The target is a dimeric dUTPase from Clostridium, a member of the all-alpha NTP pyrophosphatase (MazG) superfamily. The site combines helical surfaces with neighbouring loops, and the binder is a nanobody, numbered sequentially rather than by an antibody scheme.

Target sequence, possibly one domain of the protein: MHIAKLFEIESKSDNKLFIDNSLSEYKIIARKHVQLHIALSDLASETKCYQYWIGKQKKLNADAILDKYIYCLKHIISLGLYNSYNDIDEIEIEPSEYCLSDQFLNLYIDINDLVISPSKDHFITLIEDYLSLGISLGFTEELITDSFSNCKKQLAL

Starting nanobody: EVQLVESGGGLVQPGGSLRLSCTASGMTGTPVIMGWYRQAPGNQRELAATILAKDVPNYADSVKGRFTISRDKNTVYLQMNSLKPEDTAVYYCHLEYFTSSRGLVEYWGQGTQVTVSS

Computed backbone of the complex, before any changes:
């Protein structure tokens, strides 16, 4: 997948945010991480992958799952831009052999690893695992790229 | 061309079991959701079971605990145990997937008759 294209698209959309200038750079990064946790949790909630009981379930909504997937991806890419991890050209997406709930647990670990030990290598692990989740959900690279390109207003509003 | 190949229907006695399968091919993407709907004579088509990815099933109240849905890539299975006369219906394979242009499309199988009678 051409990640460089995603960085380019997101760099053009971030210029509309009014950032609270009273926050230190450390506090801005911390809030971006909290927002990423929230976005990832909203996606997990939409998949219902957390349910370990047999009960009445709400019908799954594939459009809502894709929307929340792209929203979370925009936060990941925005974090990469902010930390200057955007010199990545391509990432090869490997299908995951794990179930959805295990993939979400690994993604929470990846986010926390990036909080505790900020690095390009930890960012690459996060985005690799996140794109593998997309494949597990049935999203192709083309669908992810096209949906990312067409969803440029979601973060600002 | 999207094609759905269904198998596993038939006649069975009450309390018996059947296993339905459906294989999807010819899509431009991978199905997000696959499953089975059923239609008894004189009724509307209703959800029986669906599965997100390979992991997250959703069952109608009337079949939960008796039916088990599973999926391997583009093939979905419905294991139907403890069958009742009320389960008699045509079972339609169903899938939802996104085209590359983010169009959510759905396809239906031709249907497989399941008859539960003594």
């Amino acid at each position: 997948m051409h990640i460089a294209k995603l960085f380019e698209i997101e760099s053009k959309s971030d210029n509309k945010l009014f950032i609270d200038n009273s926050l230190s750079e450390y506090k801005i990064i911390a809030r971006k991480h909290v927002q990423l946790h929230i976005a990832l949790s909203d996606l997990a909630s939409e998949t219902k992958c957390y349910q370990y009981w047999i009960g009445k379930q709400k019908k799954l909504n594939a459009d809502a799952i894709l929307d929340k997937y792209i929203y979370c991806l925009k936060h990941i890419i925005s974090l990469g831009l902010y930390n200057s991890y955007n010199d990545i050209d391509e990432i090869e997406i490997e299908p995951s052999e794990y179930c959805l709930s295990d993939q979400f647990l690994n993604l929470y670990i990846d986010i926390n690893d990036l909080v505790i030990s900020p690095s390009k290598d930890h960012f690459i692990t996060l985005i690799e695992d996140y794109l593998s989740l997309g494949i597990s959900l049935g999203f192709t690279e083309e669908l992810i790229t096209d949906s990312f390109s067409n969803c440029k207003k979601q973060l600002a509003l | 061309e999207v094609q759905l190949v269904e198998s596993g229907g038939g006649l069975v006695q009450p309390g018996g079991s059947l296993r339905l399968s459906c294989t999807a091919s010819g899509m431009t993407g991978t199905p997000v959701i696959m499953g089975w709907y059923r239609q008894a004579p004189g009724n509307q088509r209703e959800l029986a079971a669906t599965i997100l990815a390979k992991d997250v099933p959703n069952y109608a109240d009337s079949v939960k605990g008796r039916f088990t849905i599973s999926r391997d890539k583009n093939t979905v299975y419905l294991q139907m145990n403890s069958l009742k006369p009320e389960d008699t219906a045509v079972y339609y394979c169903h899938l939802e997937y996104f085209t590359s242009s983010r169009g959510l499309v759905e396809y239906w199988g031709q249907g497989t008759q399941v008859t539960v009678s003594s």

Every structure and every shift in binding here is computed, not measured.

## Variant 1: positions 53 and 56

Problem: In the binder's CDR2, Ala53 rests on target Leu100, and Val56 on target Lys48 and Cys49. If Ala53 to Gln and Val56 to Trp were the only differences from the starting design, would predicted binding remain the same?

Solution: No, it would decrease sharply. No reliable bound structure emerges. The larger side chains may crowd the site, though neither can be blamed alone.

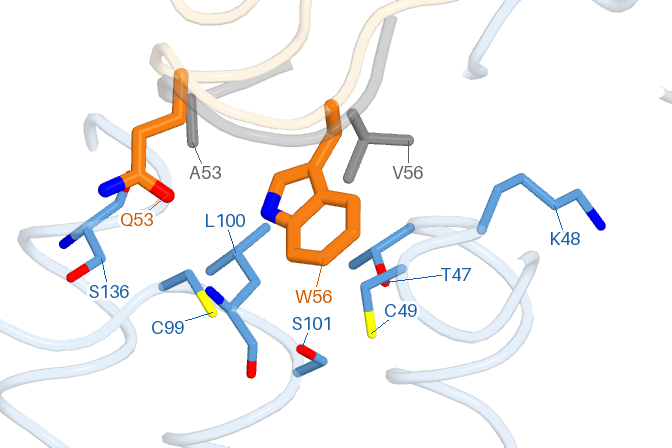
Val56 to Trp and Ala53 to Gln near target Lys48, Cys49 and Leu100, with old side chains gray, new ones orange and target residues blue. The close-ups each come from a single predicted structure, whose polar contacts are dashed; the discussion ignores those that don't recur across predictions.

## Variant 2: positions 54 and 100

Problem: Binder Lys54 (CDR2) grazes target Glu97 and Tyr98, while binder Ser100 (CDR3) grazes target Glu142, Leu143 and Asp146. Should we expect Lys54 to Pro with Ser100 to Ala to boost binding?

Solution: Yes, a boost is predicted, and this becomes the running best. Pro54 packs against target Leu100 and Ser136, Ala100 meets target Glu142, and binder Ala53 reaches target Leu137. Proline may stiffen the loop while adding nonpolar contact, but the pair shares the credit.

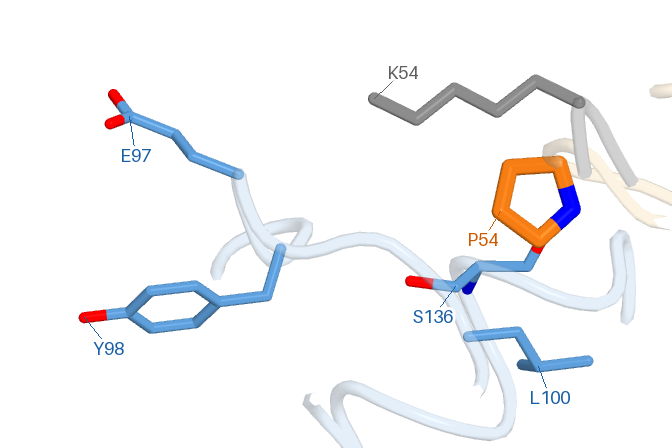
Lys54 to Pro with target Glu97, Tyr98, Leu100 and Ser136.

## Variant 3: positions 52 and 106

Problem: Binder Leu52 (CDR2) nestles among target Thr47, Leu60, Ile65 and Leu137, while binder Glu106 (CDR3) has no lasting partner. Can Leu52 to Gly with Glu106 to Ser out-bind the running best in the prediction?

Solution: No, it falls far short, with no dependable docking. Glycine probably leaves a largely hydrophobic pocket empty, although that change is not isolated.

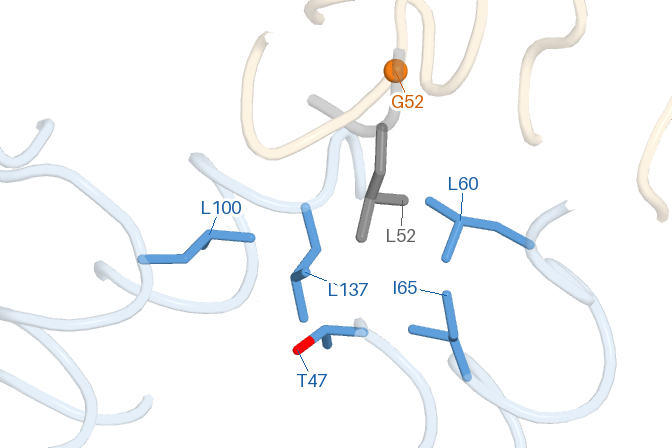
Leu52 to Gly with target Thr47, Leu60, Ile65 and Leu137.

## Variant 4: position 101

Problem: Binder Ser101, in CDR3, makes no stable contact with the target. Where does the Ser101 to Thr variant land relative to the running best?

Solution: Above it in predicted binding, so the change is kept. Thr101 only brushes target Asp146, which hardly explains the gain. Its branched side chain may steady the loop.

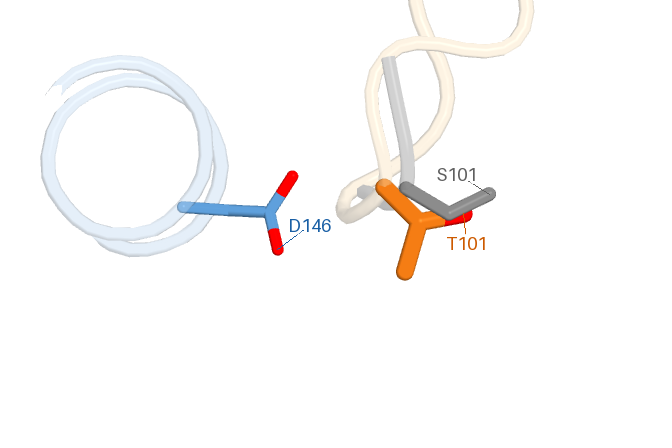
Ser101 to Thr beside target Asp146.

## Variant 5: positions 30 and 106

Problem: Binder Thr30 (CDR1) lies against target Gly138, while binder Glu106 stays clear of the target. If Thr30 to Arg and Glu106 to Gln were the only differences from the running best, would predicted binding remain the same?

Solution: Yes, roughly, and neither change is adopted here. Arg30 hydrogen-bonds to the backbone of target Ile135, and Gln106 finds no partner. Binder Pro54 loses its packing on target Leu100 and Ser136, so gains and losses may cancel.

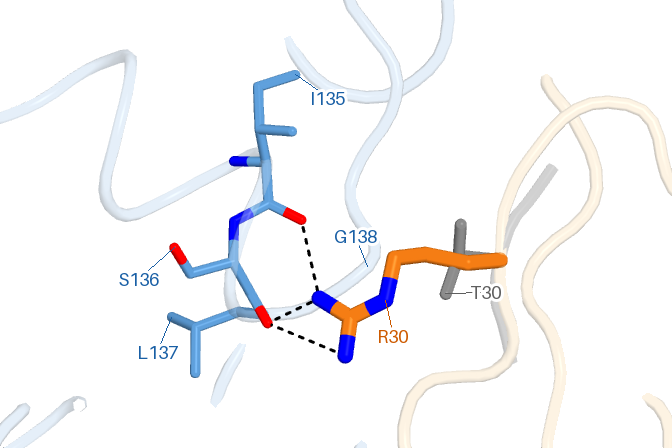
Thr30 to Arg with target Ile135 and Gly138.

## Variant 6: position 105

Problem: Binder Val105, in CDR3, has no regular contact with the target. Should we expect Val105 to Leu to boost binding?

Solution: No, expect essentially no change, and the running best stands. Leucine does not engage the target either, so its extra carbon presumably has nothing to contribute.

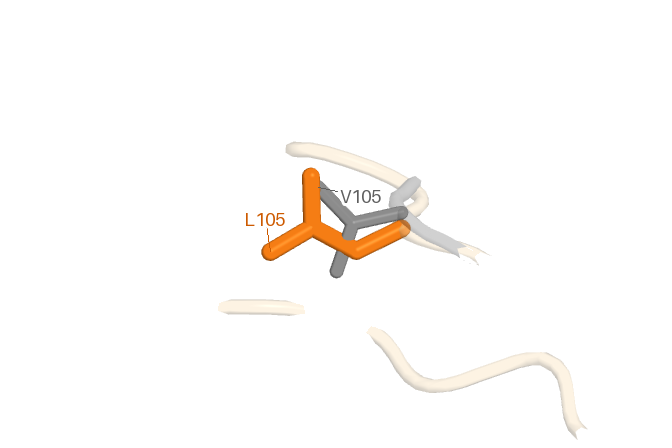
Val105 to Leu, with no target residue near enough to draw.

## Variant 7: positions 96 and 98

Problem: In the binder's CDR3, Glu96 skims target Lys59 and Ala62, while Phe98 spans target Ala62, Asp63, Leu66, Phe139 and Leu143. Can Glu96 to Ala with Phe98 to Leu out-bind the running best?

Solution: No, the prediction is about a tie, so neither is kept. Ala96 sits clear of the target, while Leu98 retains target Ala62, Phe139 and Leu143. Leucine may cover enough of this greasy patch, or the other change may offset a loss.

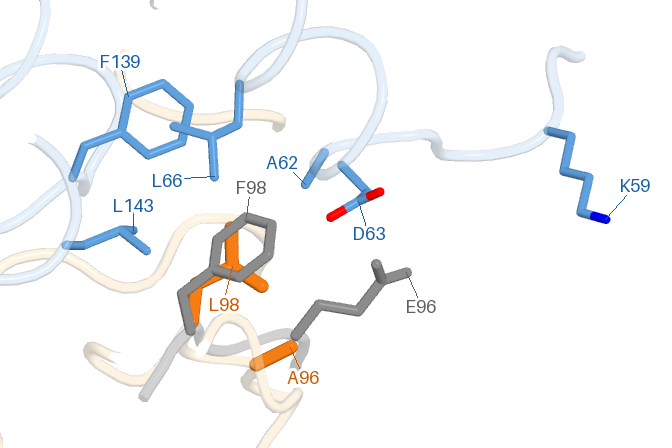
Phe98 to Leu and Glu96 to Ala with target Lys59, Ala62, Phe139 and Leu143.

## Variant 8: position 98

Problem: Binder Phe98 covers a mostly nonpolar patch that also includes target Asp63. Where does the Phe98 to Arg variant land relative to the running best?

Solution: Far below it in predicted binding, with no trustworthy complex. Despite the nearby aspartate, burying a charge among target Leu66, Phe139 and Leu143 is probably too costly.

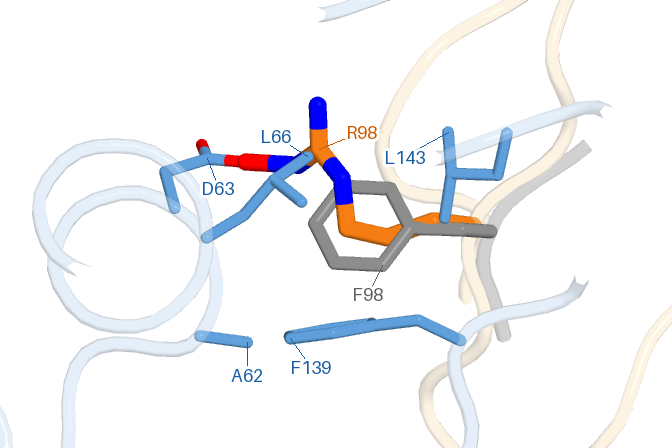
Phe98 to Arg with target Asp63, Leu66, Phe139 and Leu143.

## Variant 9: positions 52 and 96

Problem: Binder Leu52 fills the pocket at target Leu60 and Ile65, and binder Glu96 skims target Lys59 and Ala62. If Leu52 to Phe and Glu96 to Trp were the only differences from the running best, would predicted binding remain the same?

Solution: No, it would decrease. Phe52 keeps the pocket contacts and adds target Leu100, while Trp96 finds no steady partner. Binder Val32 and Ile33 lose target Phe139 and Leu60 respectively, suggesting that one or both bulky rings displace their neighbours.

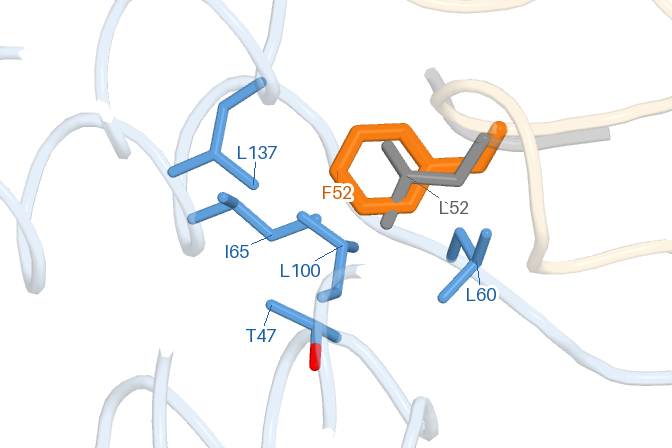
Leu52 to Phe with target Thr47, Leu60, Ile65, Leu100 and Leu137.

## Variant 10: position 55

Problem: Binder Asp55, in CDR2, leans on target Cys99 and hydrogen-bonds to the backbone of target Leu100. Should we expect Asp55 to Glu to boost binding?

Solution: No, expect a decline. Glu55 keeps both interactions and adds packing on target Leu100, but binder Leu52 and Ala53 both lose target Leu137. The longer side chain may preserve the bond only by shifting the loop.

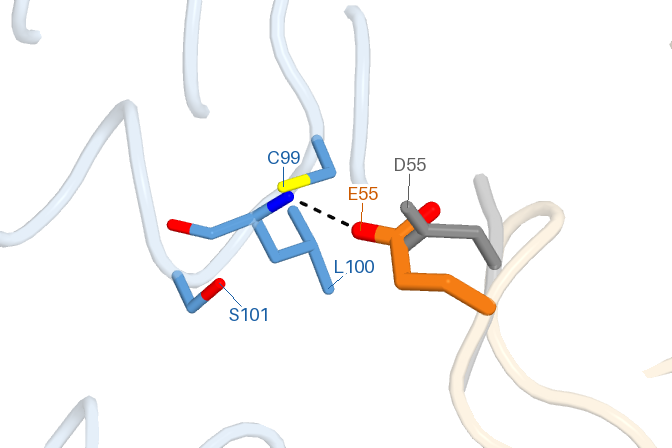
Asp55 to Glu with target Cys99 and Leu100.

## Variant 11: positions 55 and 56

Problem: Binder Asp55 holds target Cys99 and the Leu100 backbone, while binder Val56 touches target Cys49 and Leu100. Can Asp55 to Ser with Val56 to Ala out-bind the running best?

Solution: No, it is predicted to fall short. Ser55 keeps the hydrogen bond but loses target Cys99, and Ala56 makes only glancing contacts. Together, the smaller side chains probably leave CDR2 loosely packed.

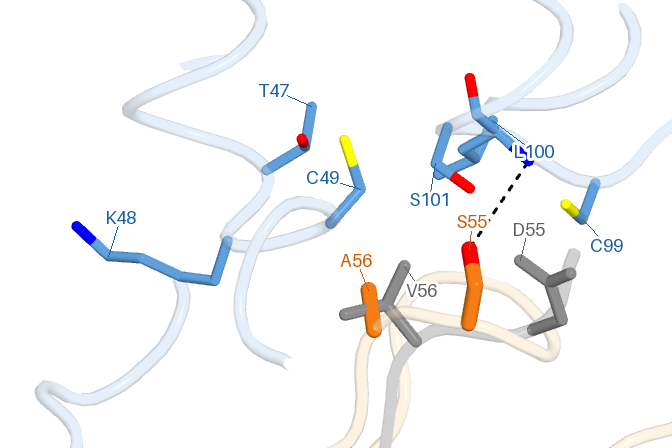
Val56 to Ala and Asp55 to Ser with target Cys49, Cys99 and Leu100.

## Variant 12: positions 54 and 56

Problem: Binder Pro54 sits against target Leu100 and Ser136, and binder Val56 against target Cys49 and Leu100. Where does Pro54 to Asp with Val56 to Ile land relative to the running best?

Solution: Below it in predicted binding. Ile56 adds target Lys48, but Asp54 makes no lasting contact. Losing proline's packing and rigidity is a plausible cause, though it is not tested alone.

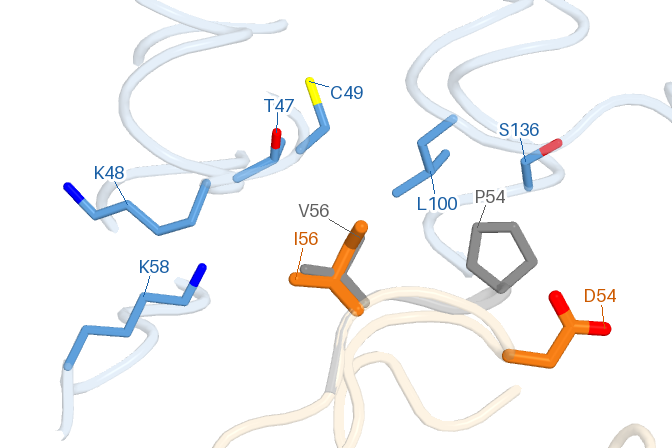
Val56 to Ile and Pro54 to Asp with target Lys48, Cys49, Leu100 and Ser136.

## Variant 13: positions 98 and 100

Problem: Binder Phe98 covers its nonpolar patch, while binder Ala100 now only grazes target Glu142, Leu143 and Asp146. If Phe98 to Ile and Ala100 to Ser were the only differences from the running best, would predicted binding remain the same?

Solution: No, it would decrease. Ser100 meets target Glu142, but Ile98 loses target Asp63 and Phe139. Isoleucine may fit the patch poorly, and the return to serine may also cost something.

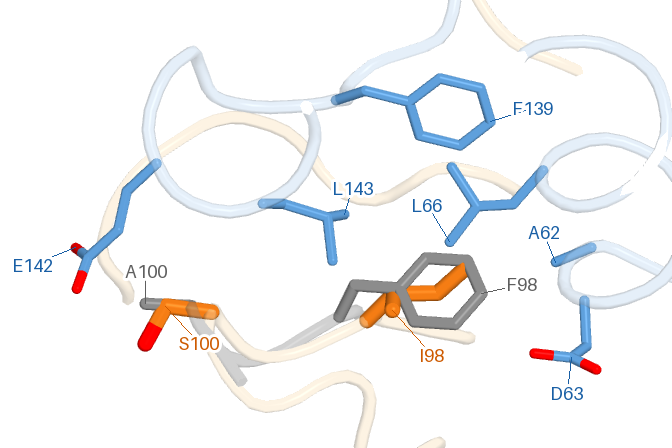
Phe98 to Ile and Ala100 to Ser with target Asp63, Phe139 and Glu142.

## Variant 14: positions 58 and 98

Problem: Binder Asn58 (CDR2) hydrogen-bonds to the backbone of target Lys58, and binder Phe98 spans the patch around target Phe139. Should we expect Asn58 to Asp with Phe98 to Leu to boost binding?

Solution: No, expect a steep decline. Asp58 bonds to target Gln57 instead, and Leu98 loses target Asp63 and Phe139. Since leucine was tolerated in variant 7, suspicion falls on aspartate, which lacks asparagine's side-chain hydrogen-bond donor. The accompanying changes differ, however, so doubt remains.

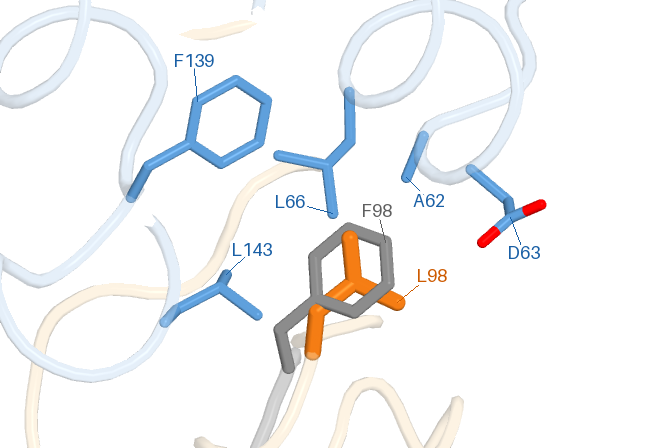
Phe98 to Leu with target Ala62, Leu66, Phe139 and Leu143.

## Variant 15: positions 53 and 106

Problem: Binder Ala53 rests on target Leu137, while binder Glu106 has no partner. Can Ala53 to Gly with Glu106 to Gln out-bind the running best?

Solution: Yes, in the prediction it can, and both changes carry forward. Gly53 just brushes target Ser136, and Gln106 remains unengaged. Binder Val32 gains target Gly138, and binder Asp61 bonds to the backbone of target Gln57, though binder Ile33 and Leu52 give up target Leu60 and Leu137 respectively. Glycine may let the binder reseat itself, but neither change is isolated.

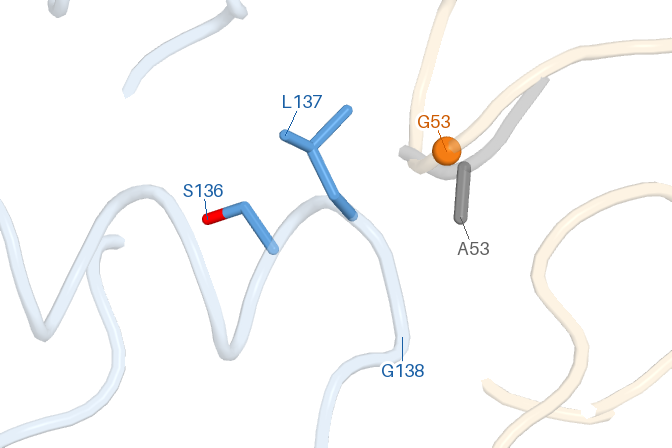
Ala53 to Gly with target Ser136, Leu137 and Gly138.

## Variant 16: positions 98 and 104

Problem: In the binder's CDR3, Phe98 reaches from target Ala62 to Leu143, and Leu104 also touches target Ala62. Where does Phe98 to Tyr with Leu104 to Phe land relative to the running best?

Solution: Far below it in predicted binding. Tyr98 hydrogen-bonds to the side chain and backbone of target Asp63 but loses target Leu66, while Phe104 loses its hold on the target. The new bonds apparently do not repay the lost packing.

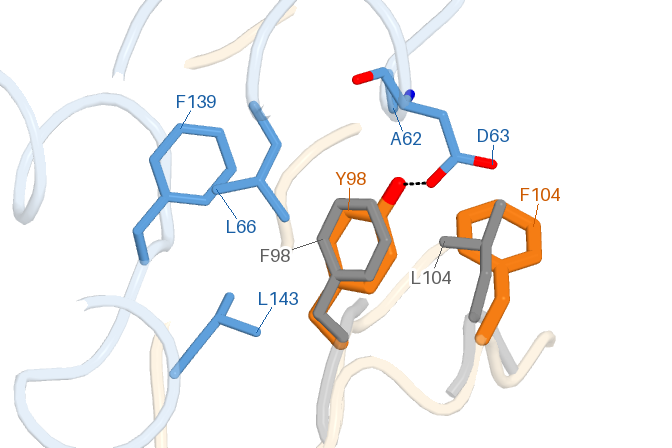
Phe98 to Tyr and Leu104 to Phe with target Ala62, Asp63 and Leu66.

## Variant 17: position 53

Problem: Binder Gly53 lightly touches target Ser136. If Gly53 to Tyr were the only difference from the running best, would predicted binding remain the same?

Solution: No, it would decrease greatly. Tyr53 packs against target Ser136, but binder Thr30 and Val32 lose target Gly138, and binder Leu47 loses target Gln57. The ring probably acts as a wedge.

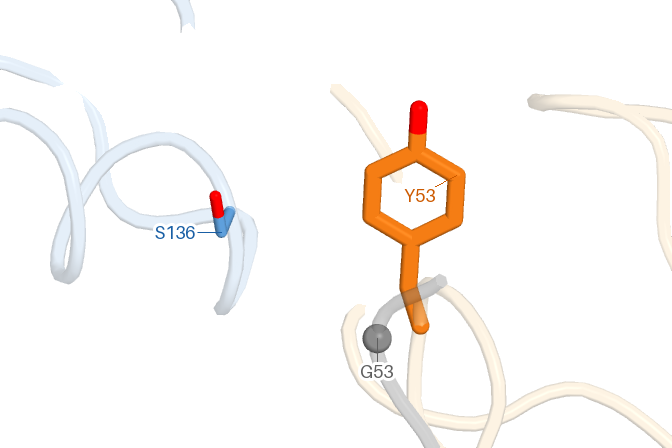
Gly53 to Tyr beside target Ser136.

## Variant 18: positions 53 and 55

Problem: Binder Gly53 skims target Ser136, while binder Asp55 touches target Cys99 and bonds to the Leu100 backbone. Should we expect Gly53 to Thr with Asp55 to Tyr to boost binding?

Solution: No, expect a large decline. Thr53 contacts target Ser136 and Leu137, and Tyr55 lies on target Cys99 and Leu100. However, the hydrogen bonds to the target backbone at Leu100 and Gln57 disappear, suggesting that the added bulk disturbs the fit.

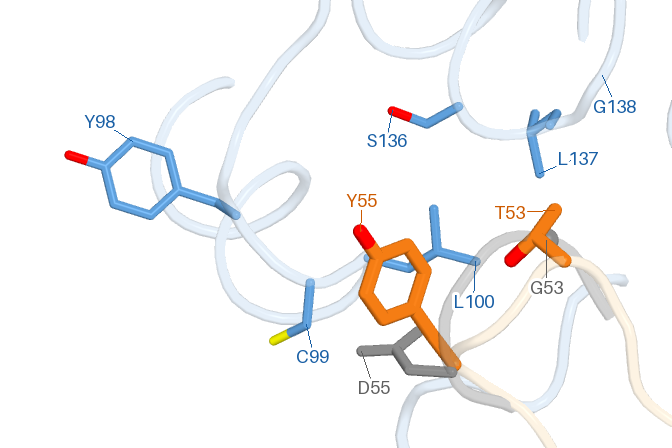
Asp55 to Tyr and Gly53 to Thr with target Cys99, Leu100, Ser136 and Leu137.

## What the target asks of a binder

The best design overall is variant 15, which carries Ala53 to Gly, Lys54 to Pro, Ser100 to Ala, Ser101 to Thr and Glu106 to Gln. Its modelled interface is confident, and it is predicted to bind far better than the start.

Final nanobody: EVQLVESGGGLVQPGGSLRLSCTASGMTGTPVIMGWYRQAPGNQRELAATILGPDVPNYADSVKGRFTISRDKNTVYLQMNSLKPEDTAVYYCHLEYFTATRGLVQYWGQGTQVTVSS

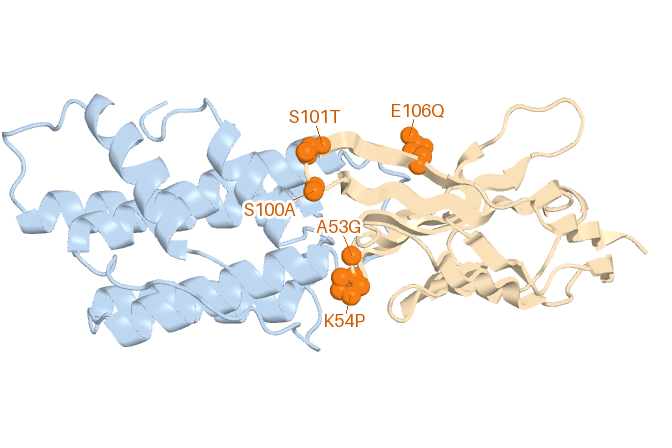
The final complex, with the target pale blue, the binder pale orange and the changed side chains as orange spheres.

The predictions favor two hydrophobic anchors: binder Leu52 among target Thr47, Leu60 and Ile65, and binder Phe98 over target Ala62, Leu66, Phe139 and Leu143. Leucine can stand in at 98 in one setting, but arginine is strongly disfavored. Alongside, binder Arg102 forms salt bridges with target Asp63 and Asp67, though no variant tests it.

In CDR2, the predictions favor a compact loop: a tiny residue at 53, proline at 54, and valine at 56 against target Lys48, Cys49 and Leu100. Short polar side chains complete the fit, with binder Asp55 and Asn58 bonding to the target backbone at Leu100 and Lys58. At the edge of CDR3, threonine is preferred to serine at binder position 101.

What the predictions discourage is bulk at binder position 53, a longer acid at 55, a buried charge at 98, and new contacts that dislodge those already in place.